Q: What are the two sequences?

A: The target is a restriction system protein with an Mrr-like N-terminal domain, from Bacteria candidate phyla, and its sequence may cover just one domain: MQKNSTKIANFSVNDLILFCIHSIVLNSEQCSFERLVKECFTLFPDTLKFSRYPIWPDSRKLDRPLRALRSEKLIIGDSKNYFILTKTGEEKALEVAKSLRQGKLL

The starting design is a 92-residue minibinder: MEELRAAVMRFLEAFPDIDEEDLLAVFGPDDGESPEEYAARLRRMFSGSGAAPPLAELLARYWLASGATREEIEELLRTLFREAREERRRRQ

The predicted pose of the binder on its target:
């Protein structure tokens, strides 16, 4: 529990979003923006909560991280179509997944 | 070849803001990758997508059939991207 909570706190928002994109693709789904918002809220609700109204997702919290992931060439796509992992993006997502398992949270 | 050109054009229509490095970041072969390994990787990368791009399948089949080197496939992708980008400019 505490070790897993520490592991999540050590991951950037960008890393967690990348993991979510990869999770959707592994689950045989297209990673649209709406689907990504749902996955991020399901797996990491504290990342997307509004401070005052925590049960509602805050999809705008994804805007800057998604721009960063595109800038780093880890993903392509945007909210008007869907997201695709690059080769490096998939490698990074697998590293994040391995680290999360070692932290015993996911 | 005309199928590959068309597939790159359709991909750019779906993702109009990508650059050449973005295309290679998704579709470029890895160092030492065989055509069979490449095809398996692309199928895995797009296995869950209901909108898997035809480009992935066409490129894997072309590489398997052509006997081209990895470097030749990479240069083909760059050439097709540049041609598609120029064609889009002419249409707009």
């Amino acid at each position: 529990m505490q070790k897993n909570s520490t592991k999540i706190a050590n991951f950037s928002v960008n890393d967690l979003i990348l993991f979510c994109i990869h999770s959707i693709v592994l689950n045989s789904e297209q990673c649209s923006f709406e689907r990504l918002v749902k996955e991020c809220f399901t797996l990491f609700p504290d990342t997307l909560k509004f401070s005052r109204y925590p049960i509602w997702p805050d999809s705008r919290k994804l805007d800057r991280p998604l721009r960063a992931l595109r800038s780093e060439k880890l993903i392509i796509g945007d909210s008007k179509n869907y997201f695709i992992l690059t080769k490096t993006g998939e490698e990074k997502a697998l590293e994040v997944a391995k680290s999360l398992r070692q932290g015993k949270l996911l | 070849m005309e199928e590959l050109r068309a597939a790159v054009m359709r991909f750019l229509e779906a993702f109009p803001d990508i650059d050449e490095e973005d295309l290679l970041a998704v579709f470029g072969p890895d160092d030492g990758e065989s055509p069979e390994e490449y095809a398996a990787r692309l199928r895995r990368m797009f296995s869950g997508s209901g909108a898997a791009p035809p480009l992935a399948e066409l490129l894997a089949r072309y590489w398997l059939a052509s006997g081209a080197t990895r470097e030749e496939i990479e240069e083909l992708l760059r050439t097709l991207f540049r041609e598609a980008r120029e064609e889009r400019r002419r249409r707009q």

Q: Where does the binder sit?

A: It covers the target's I76, Y82, I84 and T86, with the charged K73, K87 and E90 nearby. All structures and binding outcomes here are computer predictions, not measurements.

Q: The opening round is L58A. The binder's L58, in helix 4, has no steady target contact. What happens?

A: It is a large predicted loss, and the binder can no longer be placed reliably. Target contacts don't explain this; the leucine may support the binder's own fold.

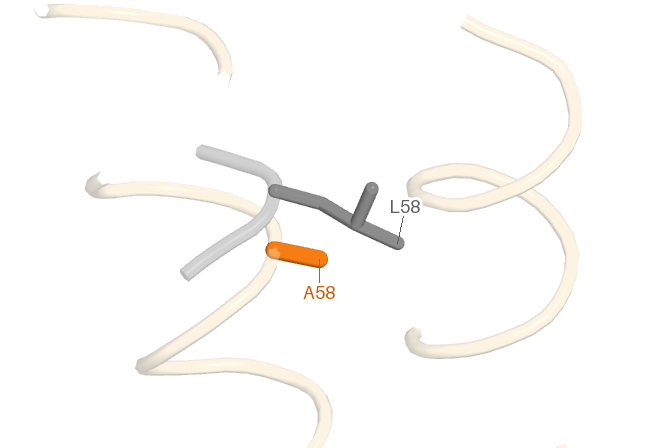
L58A, with no target residue near enough to draw; close-ups show old side chains in gray, new ones in orange and target residues in blue. In every panel, a dashed line is a polar contact in that particular model; the text counts only contacts that most of the models share.

Q: What about D30A? This loop aspartate forms a salt bridge with the target's K87.

A: The replacement is predicted to be helpful and enters the template, the best design so far. A30 only grazes K87, while the binder's L24 gains a backbone hydrogen bond to that lysine. An exposed salt bridge can be worth little, and removing it may let the backbone settle better.

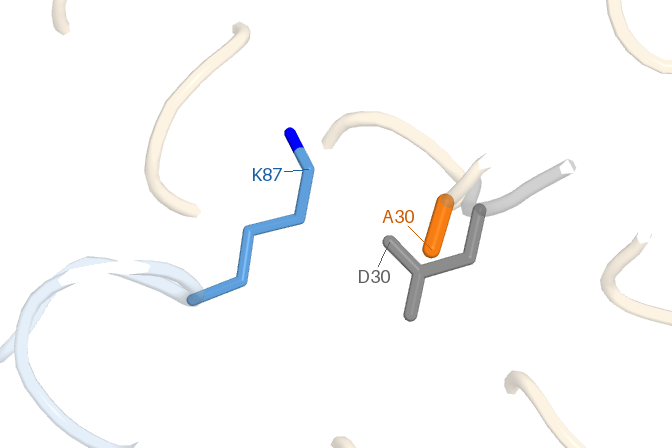
D30A beside the target's K87.

Q: Next is M45L in helix 3, where methionine rests against the target's T86, K87 and E90.

A: This is a predicted gain and is carried forward. L45 meets the target's L85 and E90, though the binder's F15 loses contact with I76. Leucine is shorter and less flexible, so it may fit this spot at a lower cost in lost motion.

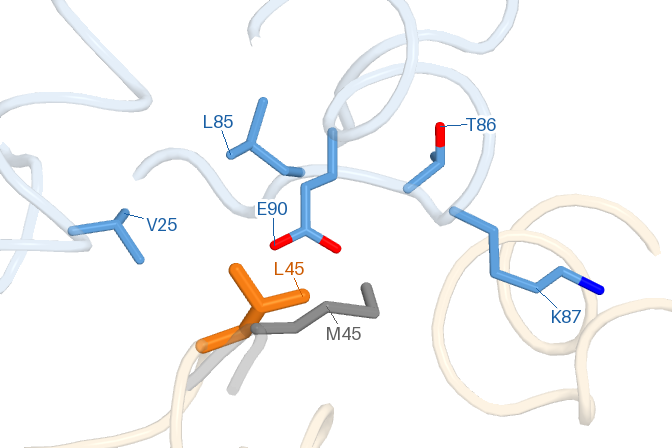
M45L with the target's V25, L85, T86, K87 and E90.

Q: And P53M? The proline, in helix 4, just brushes the target's Y82.

A: It is predicted to be harmless, with no gain, so the template stands. M53 finds no lasting contact. The binder's S47 trades packing for a hydrogen bond with the target's S28, and its D19 loses a salt bridge to K73. Position 53 seems peripheral.

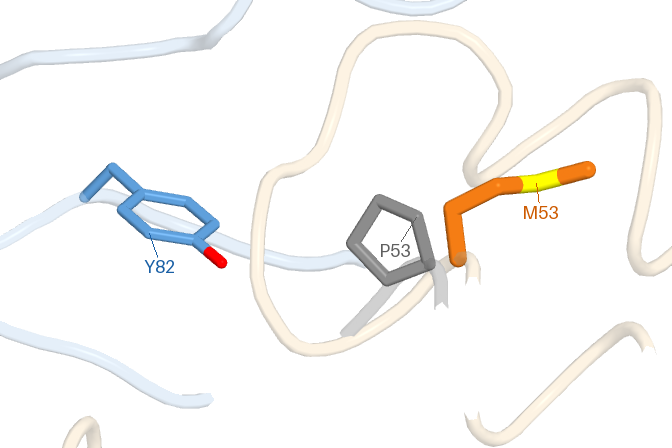
P53M near the target's Y82.

Q: How does A30E/L45Y fare? A30 grazes the target's K87, and L45 sits against L85 and E90.

A: The pair is predicted to be very harmful, leaving no dependable binding pose. Tyrosine may be too bulky, or glutamate may restore a drawback of the original aspartate; the effects can't be separated.

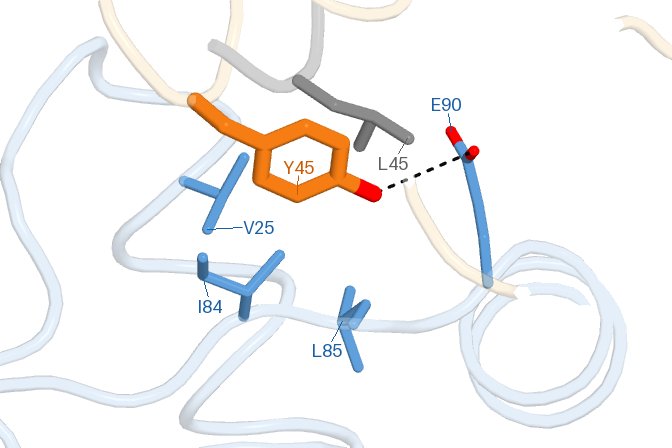
L45Y with the target's V25, I84, L85 and E90.

Q: R44W changes a helix 3 arginine that pairs with the target's E90. What follows?

A: A large predicted loss. W44 lies against the target's H22, L26 and E90, but the salt bridge is gone and the binder's S47 no longer packs against S28. Extra nonpolar contact apparently can't replace the charge pairing.

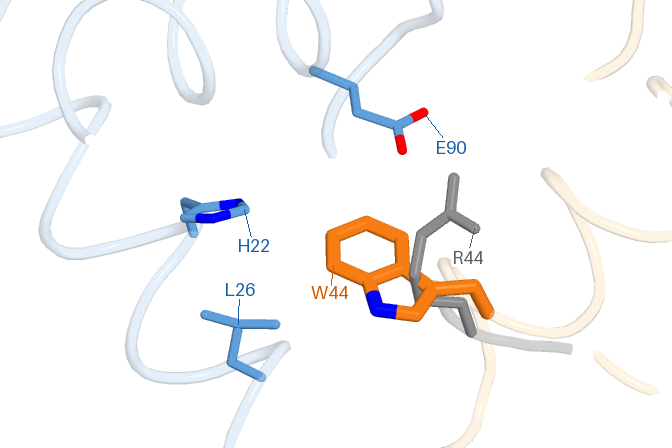
R44W with the target's H22, L26 and E90.

Q: Consider A14G/G50A. In helix 1, A14 hydrogen-bonds through its backbone to the target's N81, while G50, in a loop, skims the target's Q30.

A: Together they are predicted to be harmless, and the template is unchanged. G14 keeps the bond, which needs no side chain, and A50 makes no persistent contact.

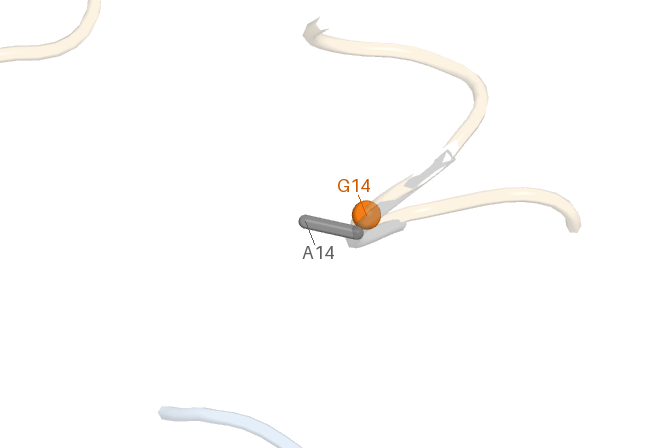
A14G, with no target residue close enough to show.

Q: What of D19T/G50L? The loop residue D19 forms a salt bridge with the target's K73, and G50 skims Q30.

A: The result is a predicted loss. Neither new residue holds a target contact. The missing bridge may contribute, but it also vanishes with P53M at no cost, so leucine could instead be straining a loop that prefers small residues.

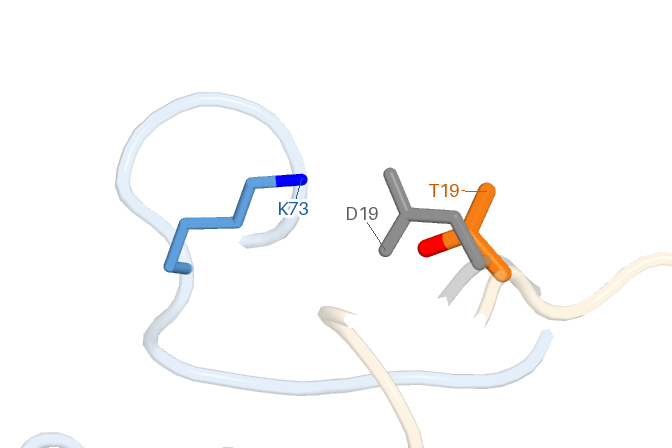
D19T near the target's K73.

Q: F46W enlarges a loop phenylalanine that leans on the target's I84. How does that go?

A: It is predicted to be harmful. W46 still reaches I84, but the binder's S47 loses its packing with the target's S28. The larger ring probably nudges the loop aside.

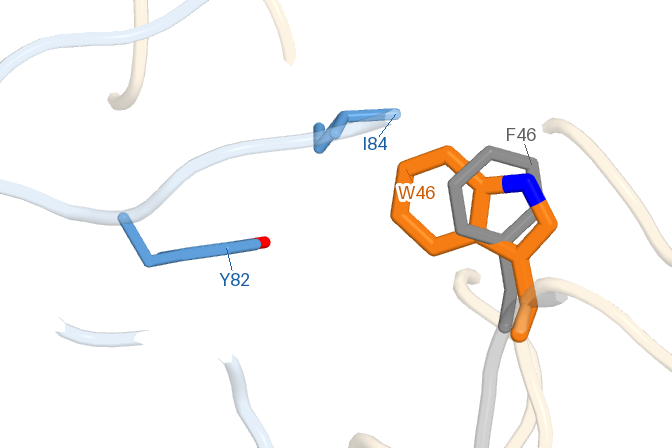
F46W with the target's Y82 and I84.

Q: Then comes D22P/F46Y. In helix 2, D22 pairs with the target's K73 and touches I76; F46 leans on I84.

A: The predicted loss is large, and no trustworthy pose emerges. Proline removes the charge and may distort the helix, while tyrosine brings a hydroxyl to a nonpolar contact. Either could be responsible.

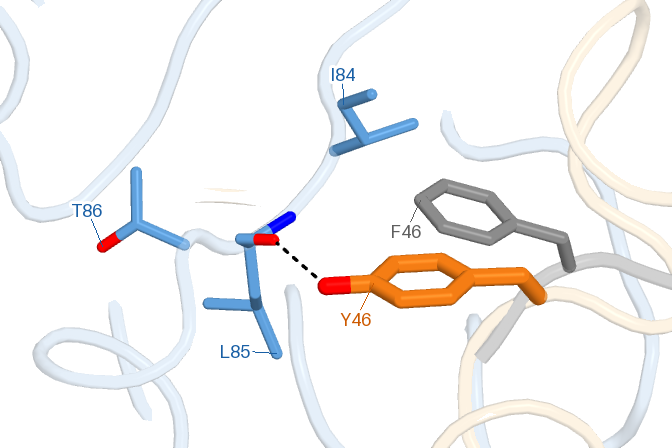
F46Y with the target's I84, L85 and T86.

Q: And G28W, at a loop glycine whose backbone hydrogen-bonds to the target's K87?

A: This is predicted to be very harmful, with the binder's placement left uncertain. Glycine allows backbone angles that other residues resist, and the turn may need those or lack room for tryptophan.

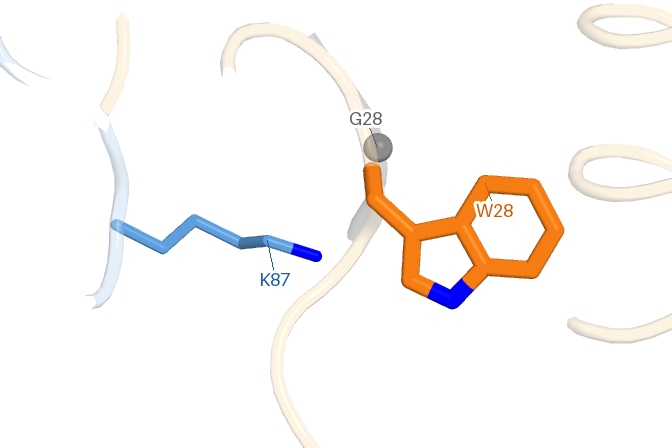
G28W near the target's K87, with the variant laid onto the earlier design's pose.

Q: What does I18Q do? This loop isoleucine rests on the target's I76.

A: It brings a predicted loss. Q18 still touches I76, but the binder's F11 loses that contact and D19 loses its bridge to K73. A polar amide likely disturbs the nonpolar cluster around I76.

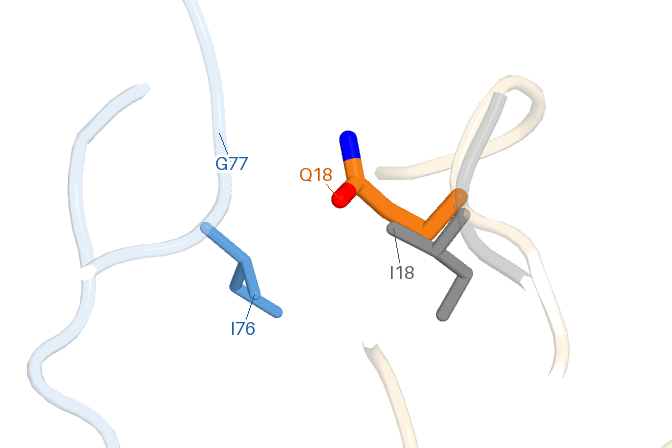
I18Q with the target's I76 and G77.

Q: R41N shortens a helix 3 arginine that lies along the target's K87. What is the outcome?

A: A large predicted loss. N41 has no stable target contact. The binder's E33 gains a salt bridge to K87, while its P29 loses a backbone hydrogen bond there. The long arginine may help organize the binder around this lysine.

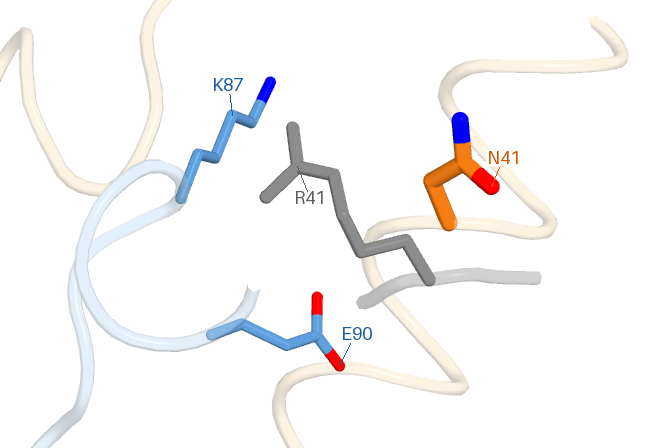
R41N with the target's K87 and E90.

Q: How about A30N/R44W, where A30 grazes the target's K87 and R44 pairs with E90?

A: The combination is predicted to be very harmful and yields no credible pose. R44W alone already carries a large predicted loss, so this says little about asparagine.

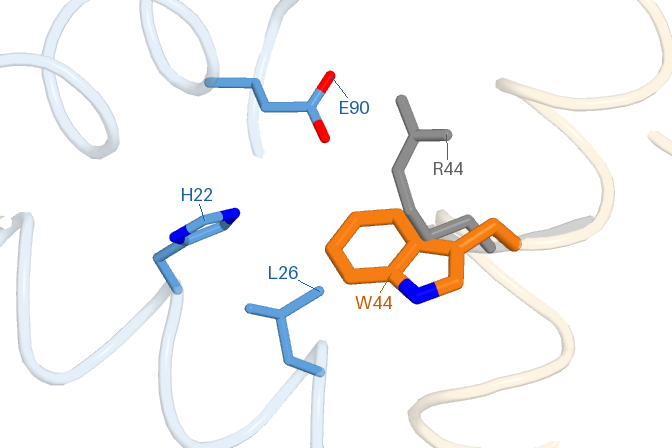
R44W near the target's H22, L26 and E90, with the variant overlaid on the earlier design's pose.

Q: Next, A30P/S47R. Both are loop positions, with A30 grazing the target's K87 and S47 against its S28.

A: This round is a predicted loss. P30 packs against K87 and R47 stays on S28, but the binder's G28 and P29 lose their backbone hydrogen bonds to K87, and R41 brings its like charge close to that lysine. Proline may reshape the loop, though R47 could share the blame.

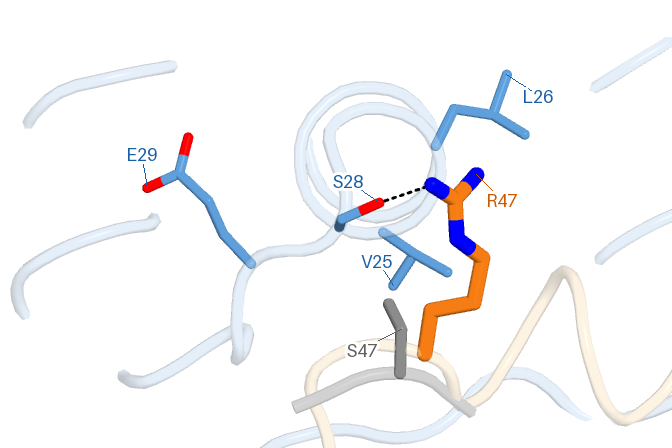
S47R with the target's V25, L26, S28 and E29.

Q: What happens with F11E/A25M? F11, in helix 1, covers the target's I76 and I84. A25, in helix 2, sits on T86 and makes a backbone-to-backbone hydrogen bond with K87.

A: The predicted loss is large, with no well-defined pose. Glutamate puts a charge on a nonpolar patch, and methionine may crowd a close backbone approach. Neither is tested alone.

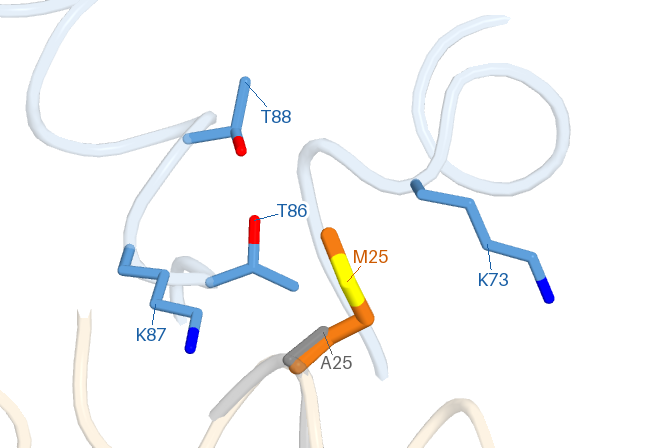
A25M with the target's K73, T86, K87 and T88.

Q: And A14V/A51V? A14 has its backbone bond to the target's N81, and A51, in helix 4, has no steady target contact.

A: The pair is predicted to be helpful and joins the template. V14 keeps the bond, V51 lightly touches the target's Y82, and the binder's S47 gains a hydrogen bond to S28. The binder's D17 no longer sits near the like-charged D78 of the target, although the D19 bridge to K73 and the G28 bond to K87 both go. The valines may subtly reseat the binder, but neither can be credited alone.

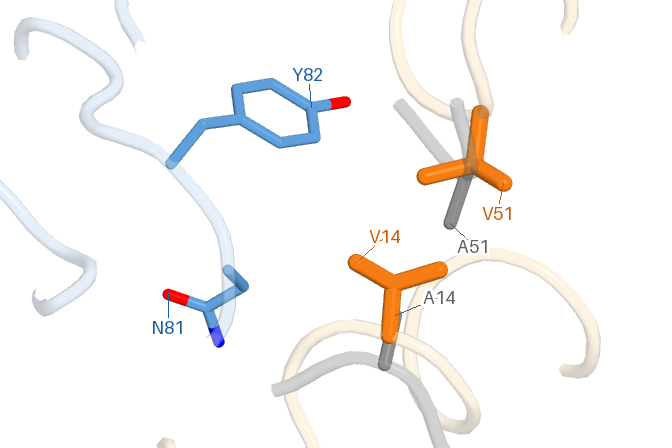
A14V/A51V with the target's N81 and Y82.

Q: What about R41D? In this template, R41 only brushes the target's K87 and E90.

A: It is predicted to be very harmful, and the model finds no reliable pose. Such light contacts don't explain that. Since asparagine also fares badly here, the arginine may have a structural role, and aspartate might additionally repel E90.

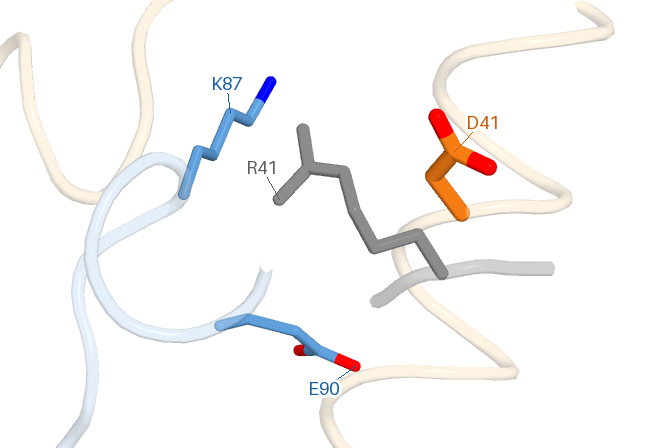
R41D with the target's K87 and E90.

Q: Which design is best overall?

A: The one carrying A14V/D30A/M45L/A51V, a large predicted gain over the start, with a confidently modelled interface: MEELRAAVMRFLEVFPDIDEEDLLAVFGPADGESPEEYAARLRRLFSGSGVAPPLAELLARYWLASGATREEIEELLRTLFREAREERRRRQ

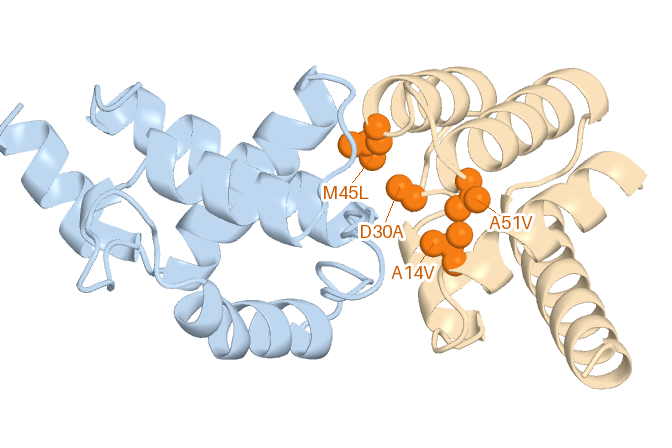
The whole final complex, with the target in pale blue, the binder in pale orange and side chains that differ from the start as orange spheres.

Q: What does this target want from a binder?

A: The predictions favor nonpolar cover for the target's I76 and I84, supplied by the binder's F11, F15, I18, V26 and F46. Isoleucine does better than glutamine at 18, and phenylalanine better than tryptophan at 46. F15 and V26 are never varied, so their case rests on contacts alone.

Around that patch, the favored design pairs the binder's R44 with the target's E90 and D22 with K73, sets leucine at 45 against E90, and uses S47 to hydrogen-bond to the target's S28. It holds the target's N81 through the backbone of V14, and K87 through the backbones of L24 and A25. Glycine at 28 and alanine at 30 suit the binder's adjoining loop, and the valines at 14 and 51 are favored as a pair.

The predictions argue against adding polarity over the nonpolar patch, putting tryptophan at 28, 44 or 46, and shortening R41 or L58, which seem to matter despite little or no target contact. They also value salt bridges unevenly: the best design keeps those of D22 and R44 but does without those of D19 and D30.